Designing a minibinder against a Listeria topology modulation protein

A tyrosine sits midway along a helical stretch of the topology modulation protein from Listeria, among other aromatic rings, leucines and lysines. This patch is the target for a 78-residue minibinder. All structures and binding effects here come from a structure prediction model, not from experiments.

The target sequence: MPKLNIIGPPGSGKSTLARKLGKAIQISPTHLDALYFKPGWVETSKQELCEKVQQLILEKEDWIIEGNYTATWSMRFAEADLTVFLDLPRYTYFYRVLKRSLFSLGKVRPDSAPGCPERIDFSFYKYVLDYPKKRADILKRLAEIPDGKRIVLQSKLEIERFLIEYSETSN

The starting binder: QMSEEELEILMKRVGKAYRIYKKSKNPKRKKRALKFLRKAFKKLAEYYGDDEVLDDDDFDDEEYEEFAKELDELDDDD

A model of the two together, with the target as the first chain:
Amino acid sequence: MPKLNIIGPPGSGKSTLARKLGKAIQISPTHLDALYFKPGWVETSKQELCEKVQQLILEKEDWIIEGNYTATWSMRFAEADLTVFLDLPRYTYFYRVLKRSLFSLGKVRPDSAPGCPERIDFSFYKYVLDYPKKRADILKRLAEIPDGKRIVLQSKLEIERFLIEYSETSN
Amino acid sequence: QMSEEELEILMKRVGKAYRIYKKSKNPKRKKRALKFLRKAFKKLAEYYGDDEVLDDDDFDDEEYEEFAKELDELDDDD
């Protein structure tokens, strides 16, 4: 039975794919943000996250883990049956962030847009400029995984096809 | 119809303008950056087939292109 990783940039649809796959194969996905952040967005440590991930991998025969957190990649890539990289056009994410920000600028905001933390306004600029290098680094790391244990999905259509085909072949 | 190369150029300009809007101490420059962002959003909405429309504040094409040139001259690191 499957041991799946889902990685990709913020807003690439990792959580959505994890939930859809989890429904299809009846595995509750693990979202690394939920392990890393305590209530109130208080960060734990990367070491603490790695320990939780290691425990999950040891305790469960099958799993779906979504999230980047590169400190967890060595153990996740080694134990997974398949690692899925959502290599969607990153500008879809940035377009959504821009749209949300612009629609809120014409209004007096009480304190922030829920679900889109404005604390990363500076990182939007940096992420757009740095993404080609970040993508290249991700692809180099993925190349260390055997071909049969990794897949790169580059469009919404490819993701939908993968979901259907994976659900059919897993049955 | 904007190409993927044109999209990349536009998104770099958007990123720089957004930084100016958020960090500049010059109110006129912040206002120009915001007007640029609204007009750039209209181009992006068209690219993505998004029918939701923003007011674009009448930032004409000449002002837009002038600001775009200023953005291109900025260092990527700032």
């Amino acid at each position: 039975m499957p041991k799946l990783n889902i990685i990709g940039p913020p807003g690439s649809g990792k959580s959505t794919l994890a939930r859809k796959l989890g429904k299809a194969i009846q595995i509750s996905p693990t979202h690394l943000d939920a392990l890393y952040f305590k209530p109130g967005w208080v960060e734990t440590s990367k070491q603490e996250l790695c320990e939780k991930v290691q425990q999950l991998i040891l305790e469960k025969e099958d799993w779906i883990i979504e999230g980047n957190y590169t400190a967890t990649w060595s153990m996740r890539f080694a134990e997974a049956d398949l690692t899925v990289f959502l290599d969607l056009p990153r500008y879809t994410y940035f377009y959504r962030v821009l749209k949300r920000s612009l629609f809120s600028l014409g209004k007096v905001r009480p304190d922030s847009a829920p679900g889109c933390p404005e604390r990363i306004d500076f990182s939007f600029y940096k992420y757009v400029l740095d993404y080609p290098k970040k993508r290249a680094d991700i692809l180099k790391r993925l190349a260390e995984i055997p071909d049969g244990k990794r897949i790169v999905l580059q469009s919404k259509l490819e993701i939908e096809r993968f979901l259907i085909e994976y659900s059919e072949t897993s049955n | 119809q904007m190409s993927e190369e044109e999209l990349e150029i536009l998104m770099k300009r958007v990123g720089k303008a957004y930084r100016i809007y958020k960090k500049s101490k010059n109110p006129k420059r912040k206002k120009r950056a915001l007007k640029f962002l609204r007009k750039a959003f209209k181009k992006l909405a068209e690219y993505y087939g998004d029918d939701e429309v923003l007011d674009d504040d009448d930032f004409d094409d000449e002002e837009y292109e002038e600001f775009a040139k200023e953005l291109d001259e900025l260092d990527d690191d700032d």

That tyrosine is Y95. Residues numbered 90 and above belong to the target, and lower numbers to the binder. At the start, the binder's first helix runs from Y91 across to Y125, its second helix lies against Y95, and the following loop reaches K99, L102 and F103. Each variant is built on the current lead and compared with it.

What do L44Y, D50N and E52F do to the starting design? The model finds this variant less likely to bind, and cannot place it reliably. In the original, L44 touches Y95, while loop residues D50 and E52 form salt bridges with K99. Losing both negative charges is a plausible cause, though the bulkier Y44 could contribute.

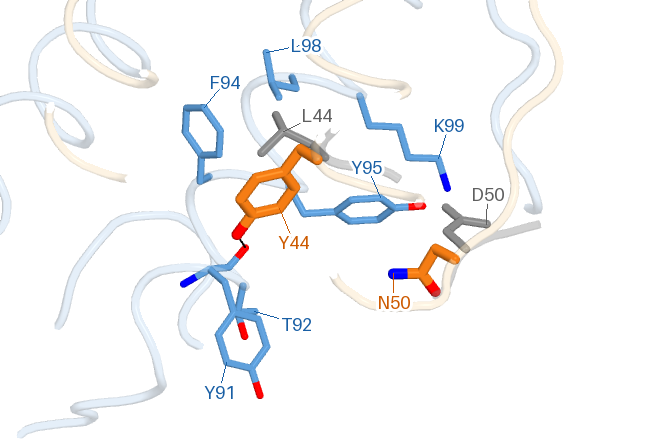
L44Y and D50N near target Y95 and K99, with old side chains gray, new ones orange and target residues blue. In every panel, a dashed line is a polar contact in that particular model; only those that persist from model to model count as bonds in the text.

How about G15T, K22E and E52D? Together they make the binder much more likely to bind, by the model, and become the current lead. On the first helix, glycine only grazes Y125, whereas T15 rests against Y125 and V128. Position 22 trades contact with D121 for a hydrogen bond to S123, and the shorter D52 keeps the K99 salt bridge. Filling the space at 15 may help, but the credit cannot be divided.

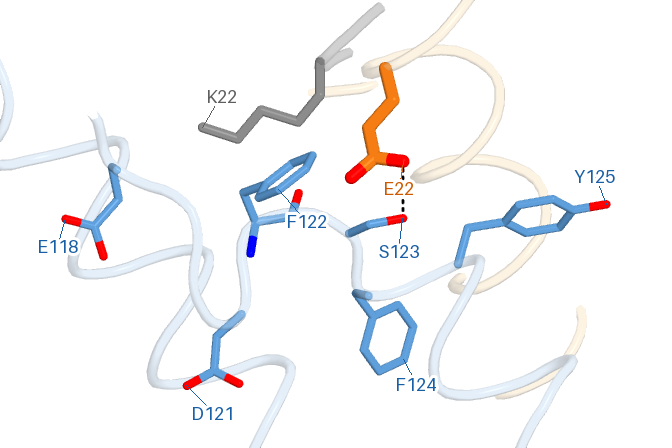
K22E with target D121, F122 and S123.

What follows from L7S, Y21V and K23R, all on the first helix? Binding becomes less likely in the prediction. Serine gives up leucine's contact with Y91, V21 meets I120 instead of L105, and R23 only brushes F122. V14 also loses L98 and F124, so reduced nonpolar contact may be the cost.

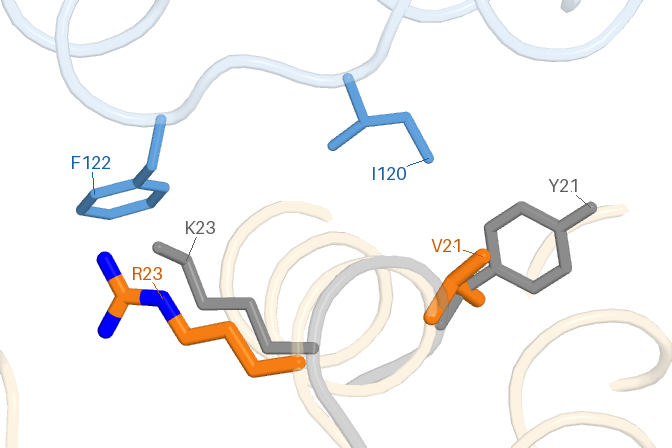
Y21V and K23R near target I120 and F122, with the old binder laid onto the new pose.

What happens with L54K alone? The variant is much less likely to bind, by the model. L54 reaches from the loop to L102 and F103, while lysine finds no lasting partner. A charged side chain probably suits this oily patch poorly, especially with the positive K99 nearby.

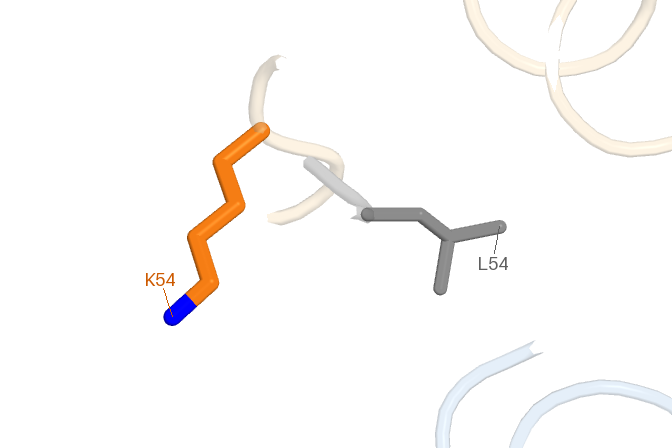
L54K, with the old binder laid onto the new pose and no target residue close enough to draw.

How do E8D, D52N and D77P fare? The model rates them much less likely to bind. D8 hydrogen-bonds to Y91, which glutamate simply leans on, and position 77 near the tail stays marginal. N52 still touches K99 and F103 but lacks the charge for a salt bridge, which makes it the natural suspect.

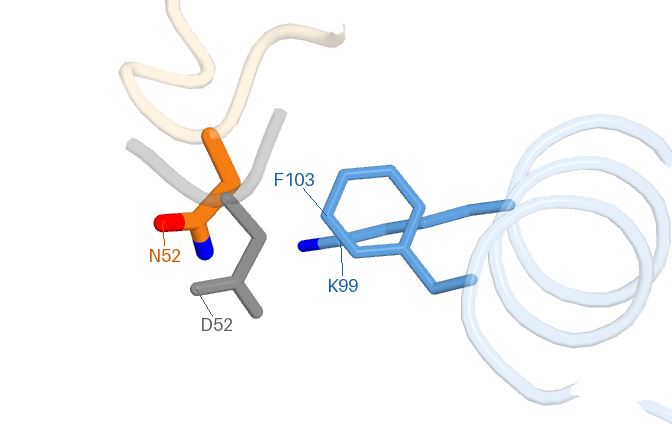
D52N with target K99 and F103.

What does T15I do by itself? It is more likely to bind, by the model, and takes over as the current lead. Isoleucine keeps threonine's contacts with Y125 and V128 and adds F94 and F124. Replacing a hydroxyl with a larger hydrocarbon branch seems to fill this aromatic hollow better in this pose.

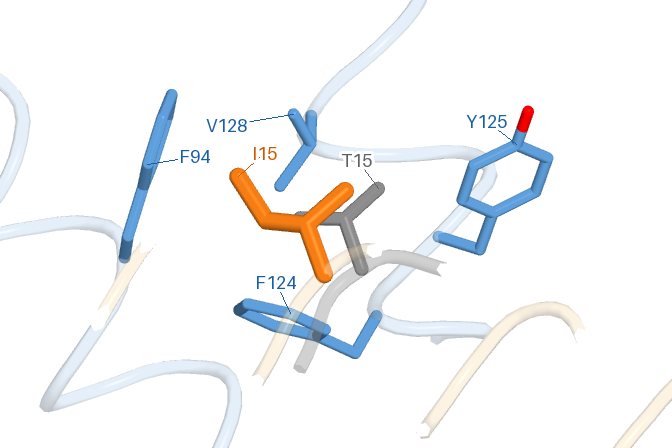
T15I among target F94, F124, Y125 and V128.

And F41Q, on the second helix? This variant is predicted to be much less likely to bind. Phenylalanine spans Y95, K99, L102 and F103. Glutamine hydrogen-bonds to Y95 and keeps L102, but loses the rest, and the first helix slips off F124. Here the new bond apparently cannot replace the ring's broad surface.

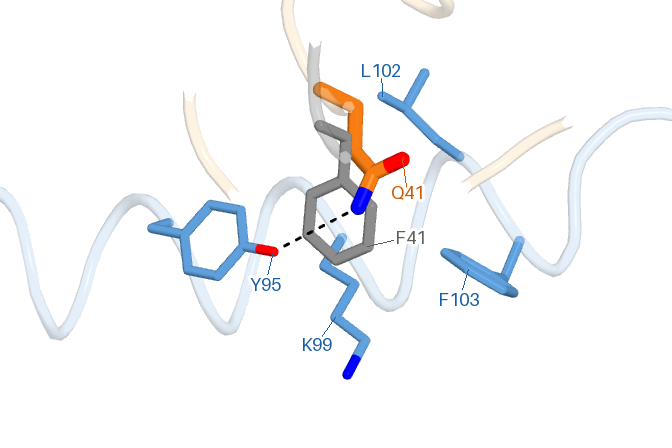
F41Q with target Y95, K99, L102 and F103.

What if F41Q comes with K12R and I15T? Again the model makes binding much less likely. R12 reaches Y125, where lysine only skims Y91, but position 15 leaves its aromatic hollow for I120 and D121. Q41 shows the same reduced footprint as before, which may account for much of the loss.

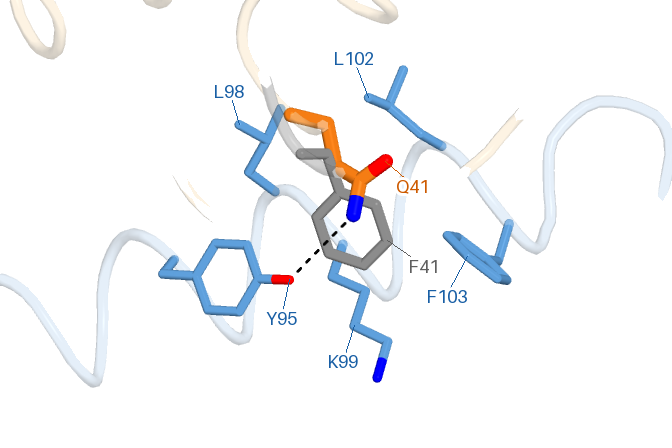
F41Q beside target Y95, L98, K99, L102 and F103.

Where do Q1H, I15T and Y18A take the design? This variant is more likely to bind, by the model, and becomes the current lead. Position 1 stays off the interface. Y18 lies against L98 and F124 and hydrogen-bonds to S101, but with alanine there the pose shifts: A18 meets Y125, T15 meets F122 and L129, and V14 gains F94. Removing the large ring may let the first helix settle differently, which could explain why threonine now serves at 15, though no substitution is isolated.

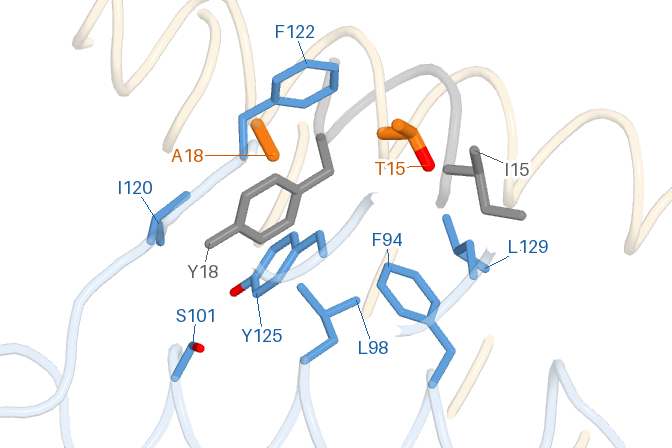
Y18A and I15T with target residues including F122, Y125 and L129.

How does this lead respond to N26D, F41Q and Y48L? It is about as likely to bind as before, by the model, and the lead is unchanged. Loop position 26 stays clear of the target, and L48 touches Y91 and Y95 without tyrosine's hydrogen bond. Q41 now hydrogen-bonds to Y95 while also lying against L98, K99 and L102. That fuller fit may be why glutamine is tolerated here.

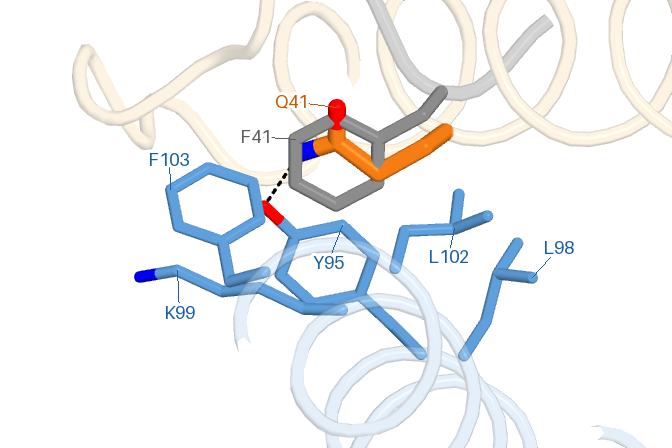
F41Q with target Y95, L98, K99, L102 and F103.

What about L44K, on the second helix? The prediction is that it is much less likely to bind. Lysine touches Y95 just as leucine does, so the local contacts explain little, although Y48 loses T92 and E8 loses Y91. A positive charge may be unwelcome against this ring and close to K99.

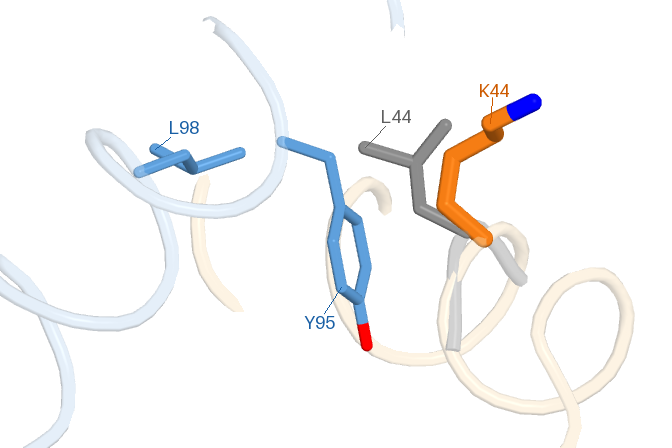
L44K near target Y95 and L98.

What comes of E8Q, E22H and A45L? By the model, the variant is much less likely to bind. In the lead, E8 rests on Y91, and E22 hydrogen-bonds to the F122 backbone despite sitting near the like-charged D121. Q8 and H22 make only glancing contact, and position 45 remains at the fringe of Y95. L37 and L54 also lose nonpolar partners, suggesting a generally looser fit.

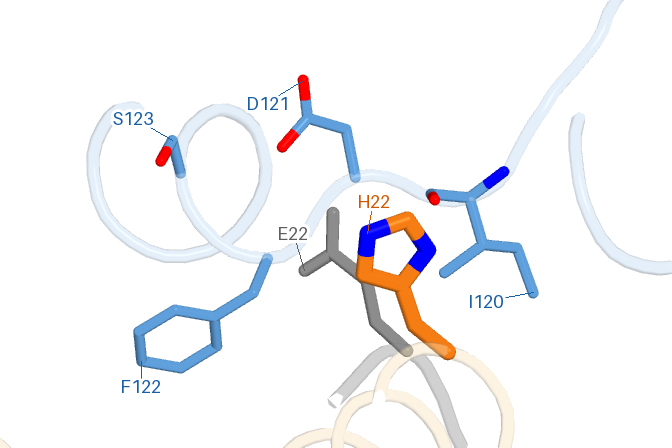
E22H near target I120, D121, F122 and S123.

How does A45L do alongside E8M and L37E? Binding is much less likely, according to the model, which finds no dependable arrangement for the pair. The lead has E8 against Y91 and, on the second helix, L37 against I120. A charge at that nonpolar contact could be costly, as could extra bulk at 45, but there are no new contacts to judge by.

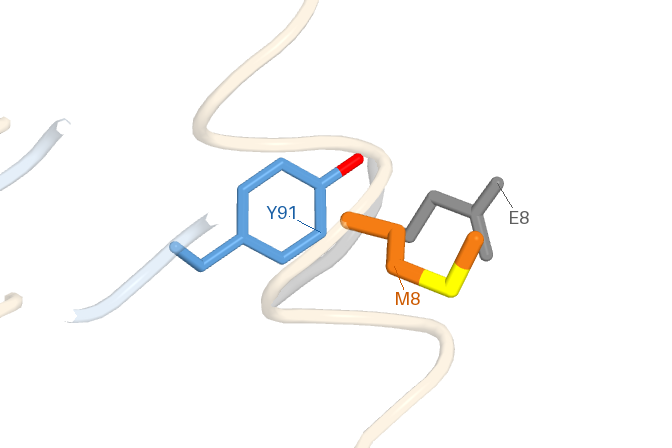
E8M near target Y91, with the variant laid onto the earlier design's pose.

What is the effect of T15I, R19Q and E22R? The model judges this combination much less likely to bind. I15 touches F94 in place of F122 and L129. Q19 and R22 both contact F122, but the backbone hydrogen bond from position 22 is gone, as is the contact between A18 and Y125. Isoleucine's earlier benefit may depend on the older pose, or be outweighed by the other substitutions.

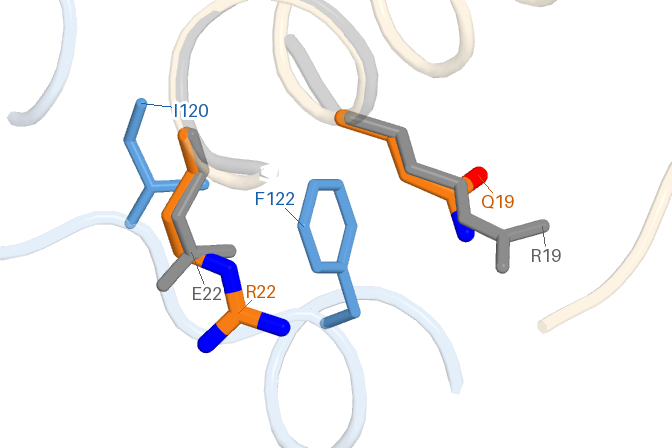
E22R and R19Q near target I120 and F122, with the old binder laid onto the new pose.

Does K12R matter on its own? The modelled likelihood of binding is about the same, and the lead stands. Neither side chain holds a contact with the target from this spot on the first helix, and both are positive, so little change makes sense.

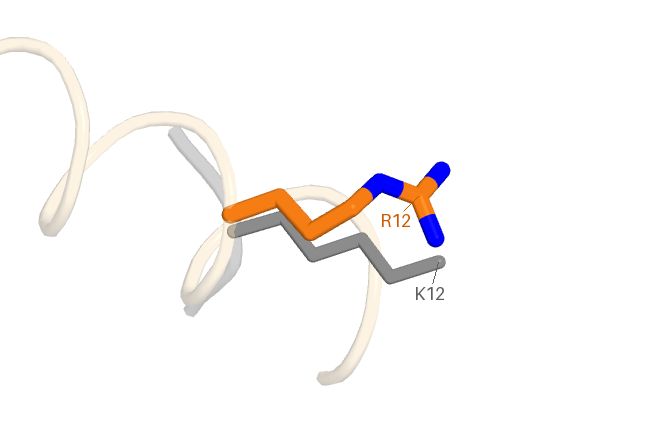
K12R, with no target residue close enough to draw.

What do L7R, E22D and D50Y bring? They leave the binder much less likely to bind, by the model, with no trustworthy placement. L7R puts a charge where leucine meets Y91, and E22D shortens the side chain that reaches the F122 backbone. D50Y removes a carboxylate that engages both Y95 and K99. Any of these could be responsible.

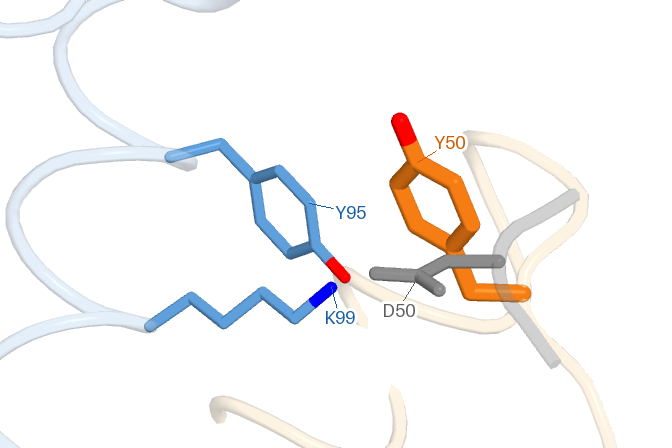
D50Y near target Y95 and K99, with the variant laid onto the earlier design's pose.

And Y48L alone, on the second helix? The model sees it as roughly equally likely to bind, so it is not carried forward. Tyrosine touches T92 and Y95 and hydrogen-bonds to the Y91 backbone, while leucine rests against Y91 and Y95. Nonpolar contact appears sufficient here, perhaps helped by V14 and T15 gaining Y125.

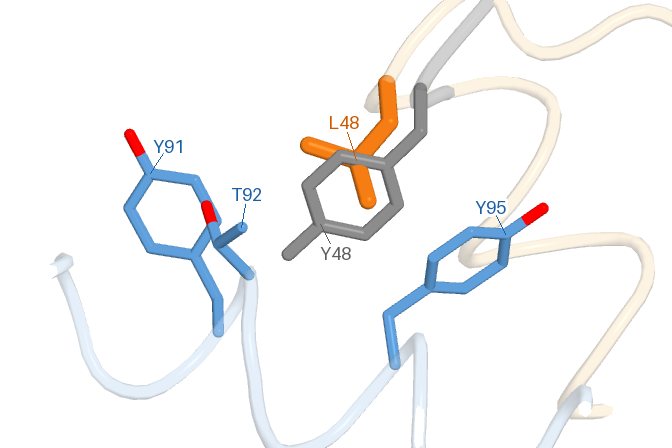
Y48L with target Y91, T92 and Y95.

The best design overall carries Q1H, G15T, Y18A, K22E and E52D. It has a confidently predicted interface and, by the model, is much more likely to bind than the starting binder.

Its sequence: HMSEEELEILMKRVTKAARIYEKSKNPKRKKRALKFLRKAFKKLAEYYGDDDVLDDDDFDDEEYEEFAKELDELDDDD

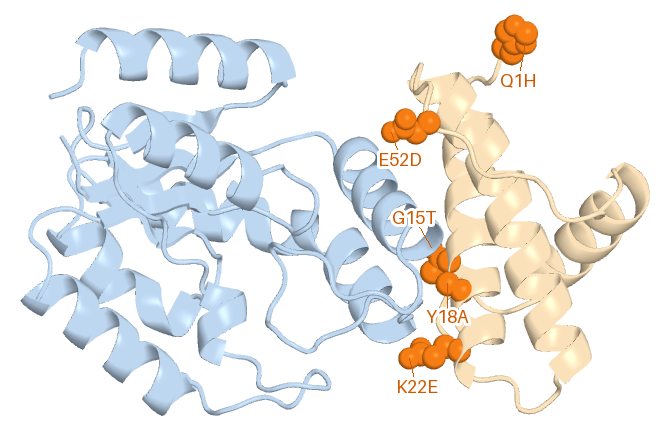
The final complex, with the target pale blue, the binder pale orange and side chains that differ from the start as orange spheres.

For this target, the predictions favor nonpolar cover over the helical face from Y91 to F103, with negative charge beside K99. The clearest evidence is for leucine at binder positions 44 and 54, against Y95 and the L102 and F103 patch; lysine is one to avoid at either. Phenylalanine is the safer choice at 41, since glutamine is tolerated only in one later combination. Position 48 accepts tyrosine or leucine. Acidic residues at 50 and 52 look worth keeping, as do L7 and E8 against Y91 and L37 against I120, although these are only tested in groups.

Along the rest of the first helix, M11 and V14 supply nonpolar contact with F94, and the preferred side chains seem to depend on the pose. Isoleucine at 15 is favored alongside Y18, but the best prediction pairs threonine at 15 with a small alanine at 18, and keeps glutamate at 22 to reach the F122 backbone.